# Redesigning a nanobody against Cas2

The target is Cas2, a CRISPR-associated endonuclease from Candidatus Uhrbacteria. The site is largely helical, with a short loop and some strand residues, and it mixes acidic side chains with hydrophobic patches.

Target sequence: MTKRNEVFQEILDVITEGGGLLMEWMENPHALRRRIRGTIPSEEWDRLFADKRKKRALRRLRKKKWIENKQKGNEIVFDLSNDAVIEYLKLSISQVNLNTHHNETLVIFDIPEVARNARQRFRRLLKKLGFRQAQLSVWSSLKDISPQMHSLITVLGIQKWVNVYRAILLN

Starting nanobody: QVQLVESGGGLVQAGGSLRLSCAASGIDFSRYPRAWYRQDPGKQRALVARIYIFGVTDYDDSVKGRFTISRDNAKNTVHLQMNSLKPEDTAVYYCNALRRLSGVEYWGQGTQVTVSS

Computed backbone of the complex, before any changes:
């Protein structure tokens, strides 16, 4: 894992555990999307970003619109973009070792034709995450990553069409 | 492989004290909120105490002033000091770590606390 990726992961690990964390639907007449809004005490935010590497990373993340933040009283209120959360989840998944203890992750979906662009994107993402296609709409991973996948489908707004299972292959 | 291992449970008389400990391996506990839960027979696990990564704590009302959650990041542990124990504190106590953004959650095997009158 690169040092840039380690710094990004550390920033998100720390800020998302500093206070309240809400998943909200963005009101958009053309799409429903969750966003992650959180809070962290201003003192802890300032301490975290006193580190020069983290301060540089924050500037990059703001420029990309991956993080937005404002001070509200003694707290920082921040928003994370879907892209930031997706990249964080990819990093979390990449660090999970293959599970020799038989827990697999199954993803089963029935995404309708009206949402075919979301279906195509989701398939490409599953491939990037190391899933193998078992059947047309049944994908599996030997990694025990069902929590990360559940968070991912929620961030993508496709949870009504996608089911994530922790499973054991008996054969 | 991630493991959370609890210790320090047992039988104690009402008014007594116990100190529960939980040691983690396979994860850096300093990057997780850590919690103690309890489970009564036939019920769901209920939060007893949580310590966030910045040291802020949260307690169930029934244990405030009697229980203290603490941590030692260098030893990769979390602890629950249980004072002024009552018979209603009798339960299995579980160590927990949860990272909210990924949903990644770990549980220990549980340790029995029994408080006799």
């Amino acid at each position: 894992m690169t040092k840039r990726n380690e710094v990004f992961q550390e920033i998100l690990d720390v800020i998302t555990e500093g206070g309240g964390l809400l998943m909200e639907w963005m009101e958009n007449p053309h799409a429903l999307r969750r966003r992650i809004r959180g809070t962290i005490p201003s003192e802890e935010w300032d301490r975290l970003f006193a580190d020069k590497r983290k301060k540089r990373a924050l500037r990059r993340l703001r420029k990309k619109k991956w993080i937005e933040n404002k001070q509200k009283g003694n707290e920082i209120v921040f928003d994370l973009s879907n892209d930031a959360v997706i990249e964080y989840l990819k990093l979390s998944i990449s660090q999970v070792n293959l599970n020799t203890h038989h827990n697999e992750t199954l993803v089963i979906f029935d995404i309708p034709e009206v949402a075919r662009n979301a279906r195509q994107r989701f398939r490409r993402l599953l491939k990037k995450l190391g899933f193998r296609q078992a059947q047309l709409s049944v994908w599996s991973s030997l990694k025990d990553i069902s929590p990360q996948m559940h968070s991912l489908i929620t961030v993508l707004g496709i949870q009504k069409w996608v089911n994530v299972y922790r499973a054991i292959l008996l054969n | 492989q991630v493991q959370l291992v609890e210790s320090g449970g047992g039988l104690v008389q009402a008014g007594g004290s116990l100190r529960l400990s939980c040691a983690a391996s396979g994860i850096d506990f300093s990057r997780y909120p850590r919690a103690w839960y309890r489970q009564d027979p036939g019920k769901q696990r209920a939060l007893v105490a949580r310590i966030y990564i910045f040291g802020v704590t949260d307690y169930d009302d029934s244990v405030k002033g009697r229980f203290t959650i603490s941590r030692d990041n260098a030893k990769n542990t979390v602890h629950l000091q249980m004072n002024s124990l009552k018979p209603e504190d009798t339960a299995v106590y579980y160590c927990n770590a949860l990272r909210r953004l990924s949903g990644v959650e770990y549980w220990g095997q549980g340790t029995q606390v029994t408080v006799s009158s």

Every structure and binding effect here comes from computation, not measurement. Residues are numbered sequentially along each chain, without an antibody scheme. Each round modifies the parent, meaning the best design so far.

At the start, the binder's CDR1 pairs Arg31 with target Asp13, and CDR2 lays Ile53 and Phe54 against target Val14. In CDR3, Arg99 and Arg100 form salt bridges with target Asp13 and Glu17, respectively.

## Round 1: Y52D and L101T

Introducing Y52D and L101T is predicted to lower binding sharply. In the parent, binder Tyr52 grazes target Glu17, while Leu101 nestles among the target's Thr16, Ile36, Val85 and Tyr88.

The variant cannot be placed reliably. Threonine may underfill that hydrophobic patch, or aspartate may repel Glu17. The parent stays.

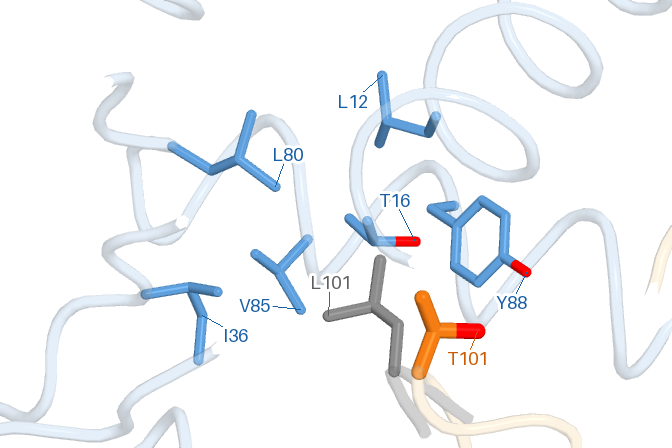
L101T overlaid on the parent's pose near target Thr16, Ile36, Val85 and Tyr88, with the old side chain gray, the new one orange and target residues blue. Only one of the repeated predictions is pictured each time, with dashes for its possible hydrogen bonds; the text follows the consensus of the predictions, so the two can differ.

## Round 2: R31P and Y52I

Should the binder carry R31P and Y52I, its predicted affinity falls steeply. The parent's Arg31 rests on target Glu10 and pairs with Asp13, but no dependable pose emerges for the variant.

Proline removes that charge and may distort CDR1, while isoleucine replaces a CDR2 ring with a branched chain. Either could be responsible, and both are dropped.

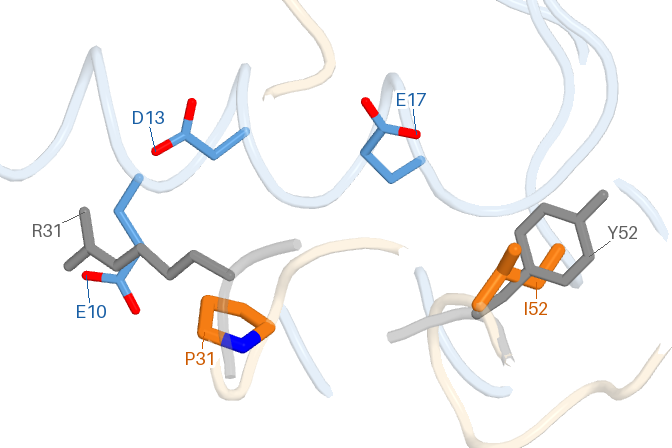
R31P and Y52I overlaid on the parent's pose, with target Glu10, Asp13 and Glu17.

## Round 3: S102E

Next is S102E, and computed affinity is much worse. Binder Ser102 shares a backbone hydrogen bond with target Gln148, whereas the variant has no convincing placement. Glutamate has the same backbone, so its bulk or its charge on an acidic site is the likelier problem. Serine stays.

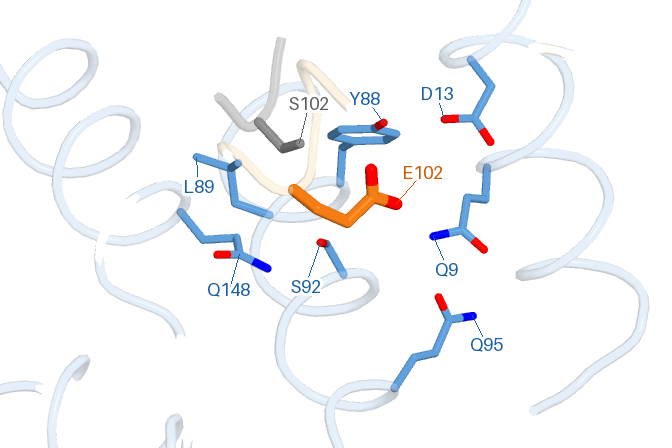
S102E overlaid on the parent's pose, with target Asp13, Tyr88, Ser92 and Gln148.

## Round 4: I53L and R100E

Following I53L and R100E, the nanobody is predicted to bind more tightly. Binder Ile53 leans on target Val14 and Glu17; Leu53 keeps the Glu17 contact and adds a hydrogen bond between their backbones.

Binder Glu100 gives up arginine's salt bridge to target Glu17 and sits close to that like charge. Yet its backbone still bonds to Glu17, and it gains a hydrogen bond to target Leu21's backbone. Binder Arg99 also gains contacts with target Asp13 and Glu17, though binder Leu101 loses touch with target Ile36.

The gains may outweigh the repulsion, but neither change can take sole credit. Both enter the parent.

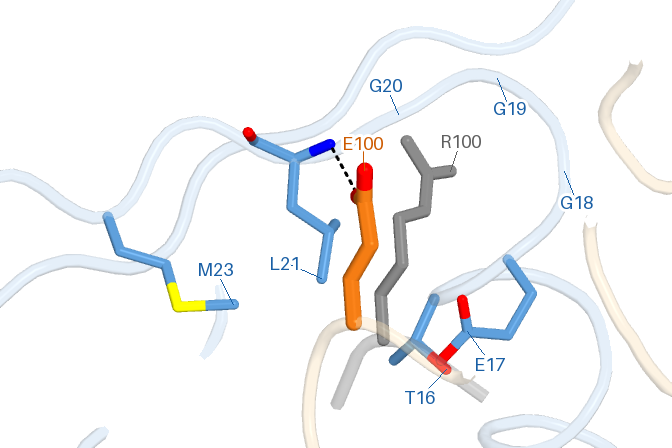
R100E beside target Thr16, Glu17, Gly19 and Leu21.

## Round 5: R99T

Honestly, the R99T mutant looks like a big step backward in the predictions. The parent's Arg99 forms a salt bridge with target Asp13, lies against Glu17 and hydrogen-bonds to Tyr88. The variant yields no trustworthy pose, plausibly because short, neutral threonine cannot pair with Asp13. It is discarded.

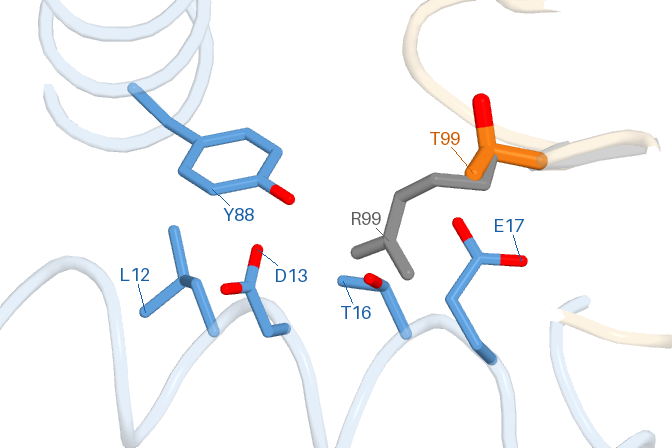
R99T with target Asp13, Glu17 and Tyr88.

## Round 6: L98Y

L98Y is expected to weaken binding greatly. This CDR3 position only brushes target Glu17, whether it holds leucine or tyrosine, so the contacts do not explain the drop. The parent is unchanged.

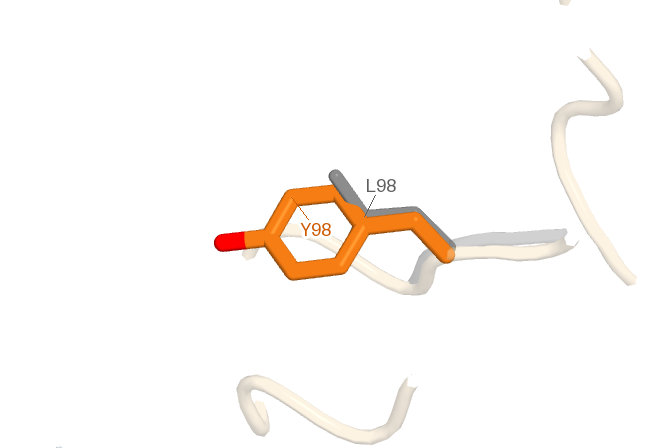
L98Y, with no target residue near enough to draw.

## Round 7: F54H and L98Y

Introducing F54H and L98Y raises predicted binding. Binder Phe54 sits against target Val14, Gly18, Ile40 and Glu44. His54 keeps all but Val14, and its side chain takes over from the main chain in hydrogen-bonding to Gly18's backbone. Binder Tyr98 remains peripheral, while Arg31 picks up hydrogen bonds to target Gln9 and Gln95.

Since L98Y alone fares badly, the gain points to histidine, perhaps because its ring can both pack and hydrogen-bond. Both changes carry forward.

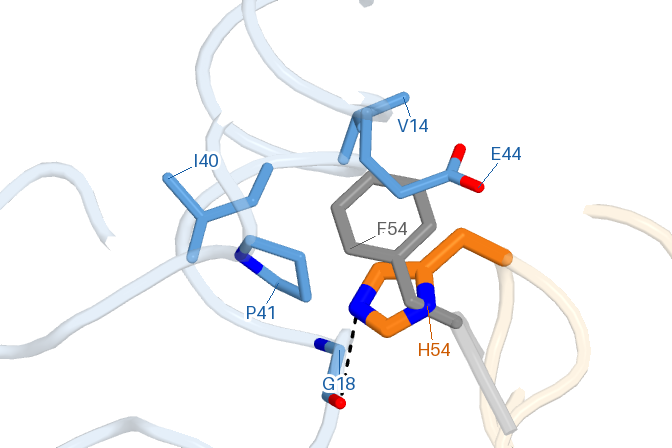
F54H among target Val14, Gly18, Ile40 and Glu44.

## Round 8: R99K

Should the binder carry R99K, its modelled affinity rises. Lysine preserves the salt bridge to target Asp13 and the contact with Glu17, but loses the hydrogen bond to Tyr88. Binder Arg31 trades target Gln9 and Gln95 for packing against Glu10 and Asp13, and binder His54 bonds to target Val14's backbone.

Together with R99T, this suggests that positive charge and reach matter here, and that a slimmer tip may let other residues settle. Lys99 joins the parent.

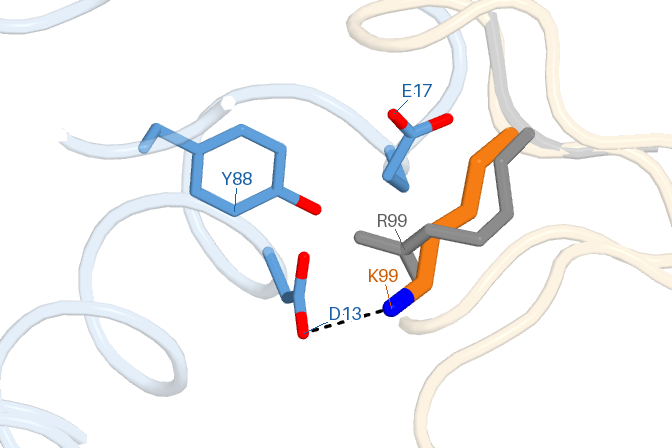
R99K with target Asp13, Glu17 and Tyr88.

## Round 9: H54E and S102G

With H54E and S102G, computed affinity is far worse. The binder shifts, and its Glu54 meets target Arg47 and Leu48, abandoning histidine's contacts with Gly18 and Ile40 and its hydrogen bond to Val14. Binder Gly102 retains serine's backbone bond to target Ser151.

An acid beside target Glu44 may be unfavorable, and glycine may loosen CDR3. Neither is kept.

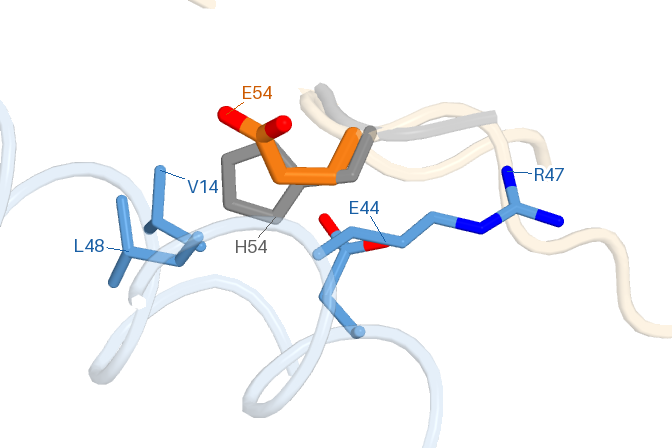
H54E with the parent overlaid on the new pose, near target Val14, Glu44, Arg47 and Leu48.

## Round 10: P33Y and E100W

Following P33Y and E100W, the nanobody is predicted to bind much less tightly. In CDR1, Tyr33 keeps proline's contact with target Glu17 and adds a hydrogen bond to its backbone. Binder Trp100 loses glutamate's backbone bond to Glu17 and merely skims target Thr16 and Leu21.

Removing the like charge is not enough to help this pair, possibly because the large rings fit poorly. The parent stands.

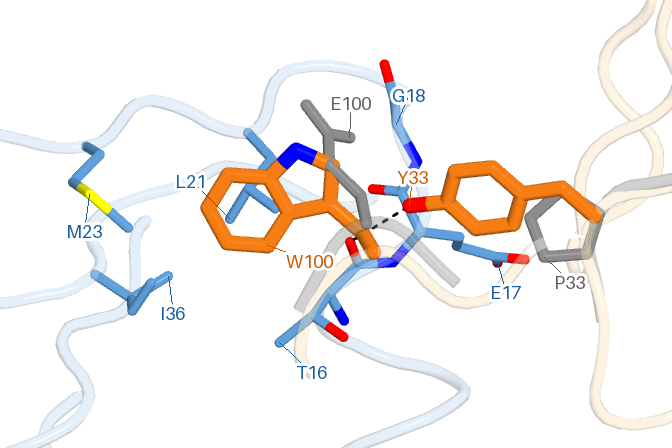
E100W and P33Y with target Thr16, Glu17 and Leu21.

## Round 11: Y52E and V104I

The Y52E and V104I mutant looks like a major setback for predicted binding. The parent's Tyr52 lies along target Glu17, Gly18 and Gly19. Glu52 leaves the glycines and brings negative charge near target Glu17 and Glu44, while binder Arg31 loses its salt bridge to target Asp13.

Binder Ile104 touches target Gln148 just as valine does. Repulsion is therefore the more plausible cause, though it is not isolated. Both changes are dropped.

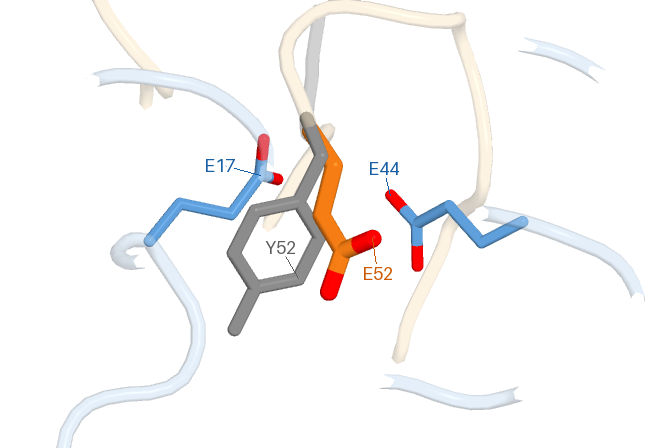
Y52E with the parent overlaid on the new pose, near target Glu17 and Glu44.

## Round 12: Y52F and L101I

Y52F and L101I together are expected to weaken binding. Lacking the hydroxyl, binder Phe52 still covers target Gly18 and Gly19 but loses Glu17. Binder Ile101 keeps target Thr16, Val85 and Tyr88 and gains a backbone bond to Ser151, but misses Leu12, which the parent's leucine reaches. Either loss could matter, and the parent remains.

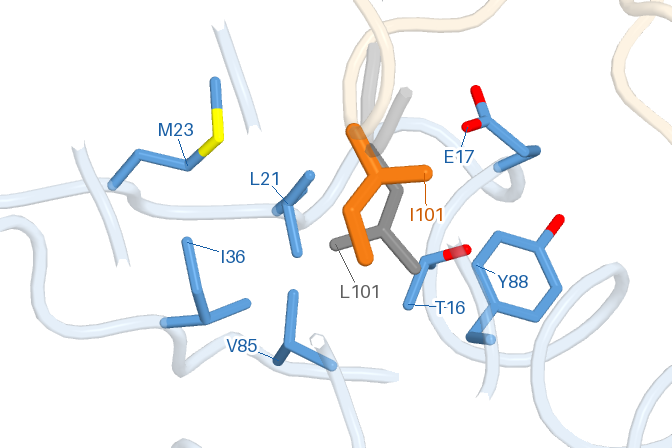
L101I with target Thr16, Val85 and Tyr88.

## Round 13: L101I

Introducing L101I alone also lowers predicted binding. The contact with target Leu12 again disappears, as do binder Arg31's packing against target Glu10 and Asp13 and binder His54's bond to target Val14.

Isoleucine branches closer to the backbone, which probably suits this patch less well. Leucine stays, and the effect of Y52F alone remains unknown.

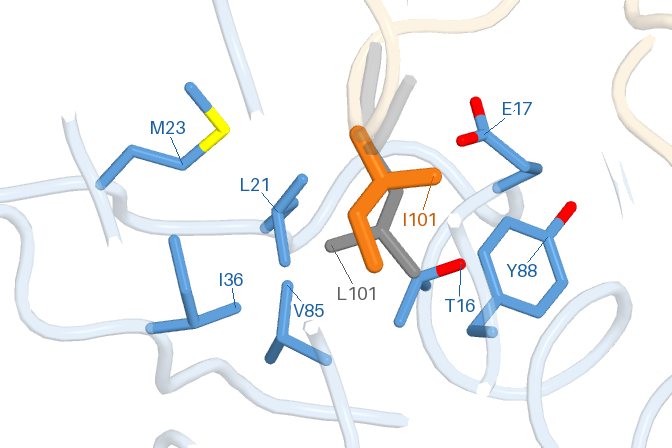
L101I near target Thr16, Glu17, Val85 and Tyr88.

## Round 14: L53P

Should the binder carry L53P, its predicted affinity drops sharply. Binder Leu53 rests on target Glu17, with their backbones hydrogen-bonded, but the variant finds no reliable pose. Proline lacks an amide hydrogen and constrains the chain, so it may disrupt that pairing. It is not adopted.

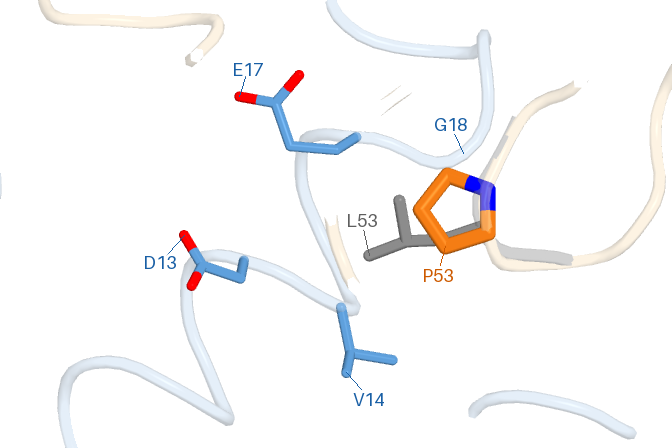
L53P overlaid on the parent's pose, with target Val14, Glu17 and Gly18.

## Round 15: L101Y and G103K

With L101Y and G103K, computed affinity worsens greatly. The parent's Leu101 occupies the hydrophobic patch, and its Gly103 lightly touches target Pro147 and Ser151. No credible pose results, so crowding by either larger side chain is only an inference. Both are set aside.

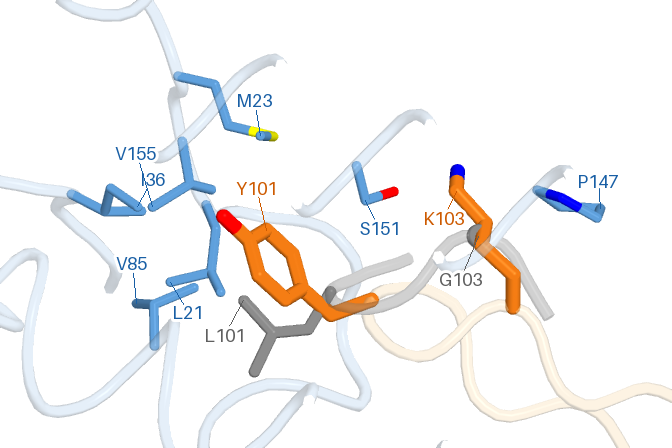
L101Y and G103K overlaid on the parent's pose, with target Ile36, Val85, Pro147 and Ser151.

## The resulting design

The best design comes from round 8 and carries I53L, F54H, L98Y, R99K and R100E. It is predicted to bind far better than the start, with a confidently modelled interface.

Final sequence: QVQLVESGGGLVQAGGSLRLSCAASGIDFSRYPRAWYRQDPGKQRALVARIYLHGVTDYDDSVKGRFTISRDNAKNTVHLQMNSLKPEDTAVYYCNAYKELSGVEYWGQGTQVTVSS

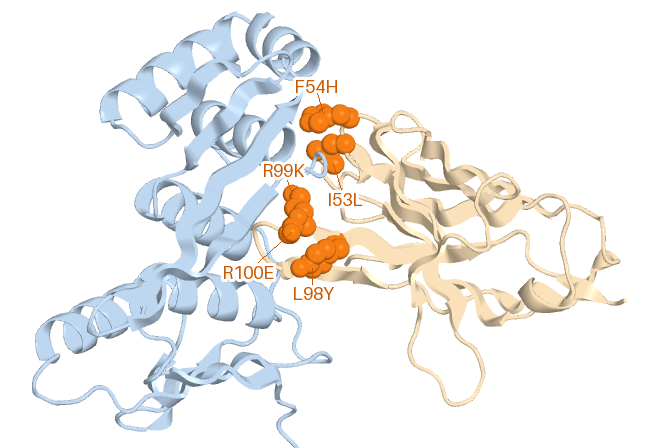
The whole final complex, with the target pale blue, the binder pale orange and the changed side chains as orange spheres.

## What this target wants

The predictions favor long, positive side chains at binder positions 31 and 99, facing the target's acidic helix: Arg31 pairs with Glu10 and Asp13, and Lys99 with Asp13. At binder position 101 they favor leucine, against target Leu12, Thr16, Val85 and Tyr88, where even isoleucine falls short.

Around the target's Glu17 loop, the preferred binder offers tyrosine at 52, histidine at 54 and backbone hydrogen bonds from Leu53, Glu100 and Leu101.

The predictions discourage threonine at binder position 99, proline at 53, glutamate at 102, and tyrosine at 98 without His54. Acids at 52 or 54 and large rings at 100 or 101 also look risky, though they appear only in paired changes. Charge alone is an incomplete guide, since the favored design keeps its own Glu100 close to the target's Glu17.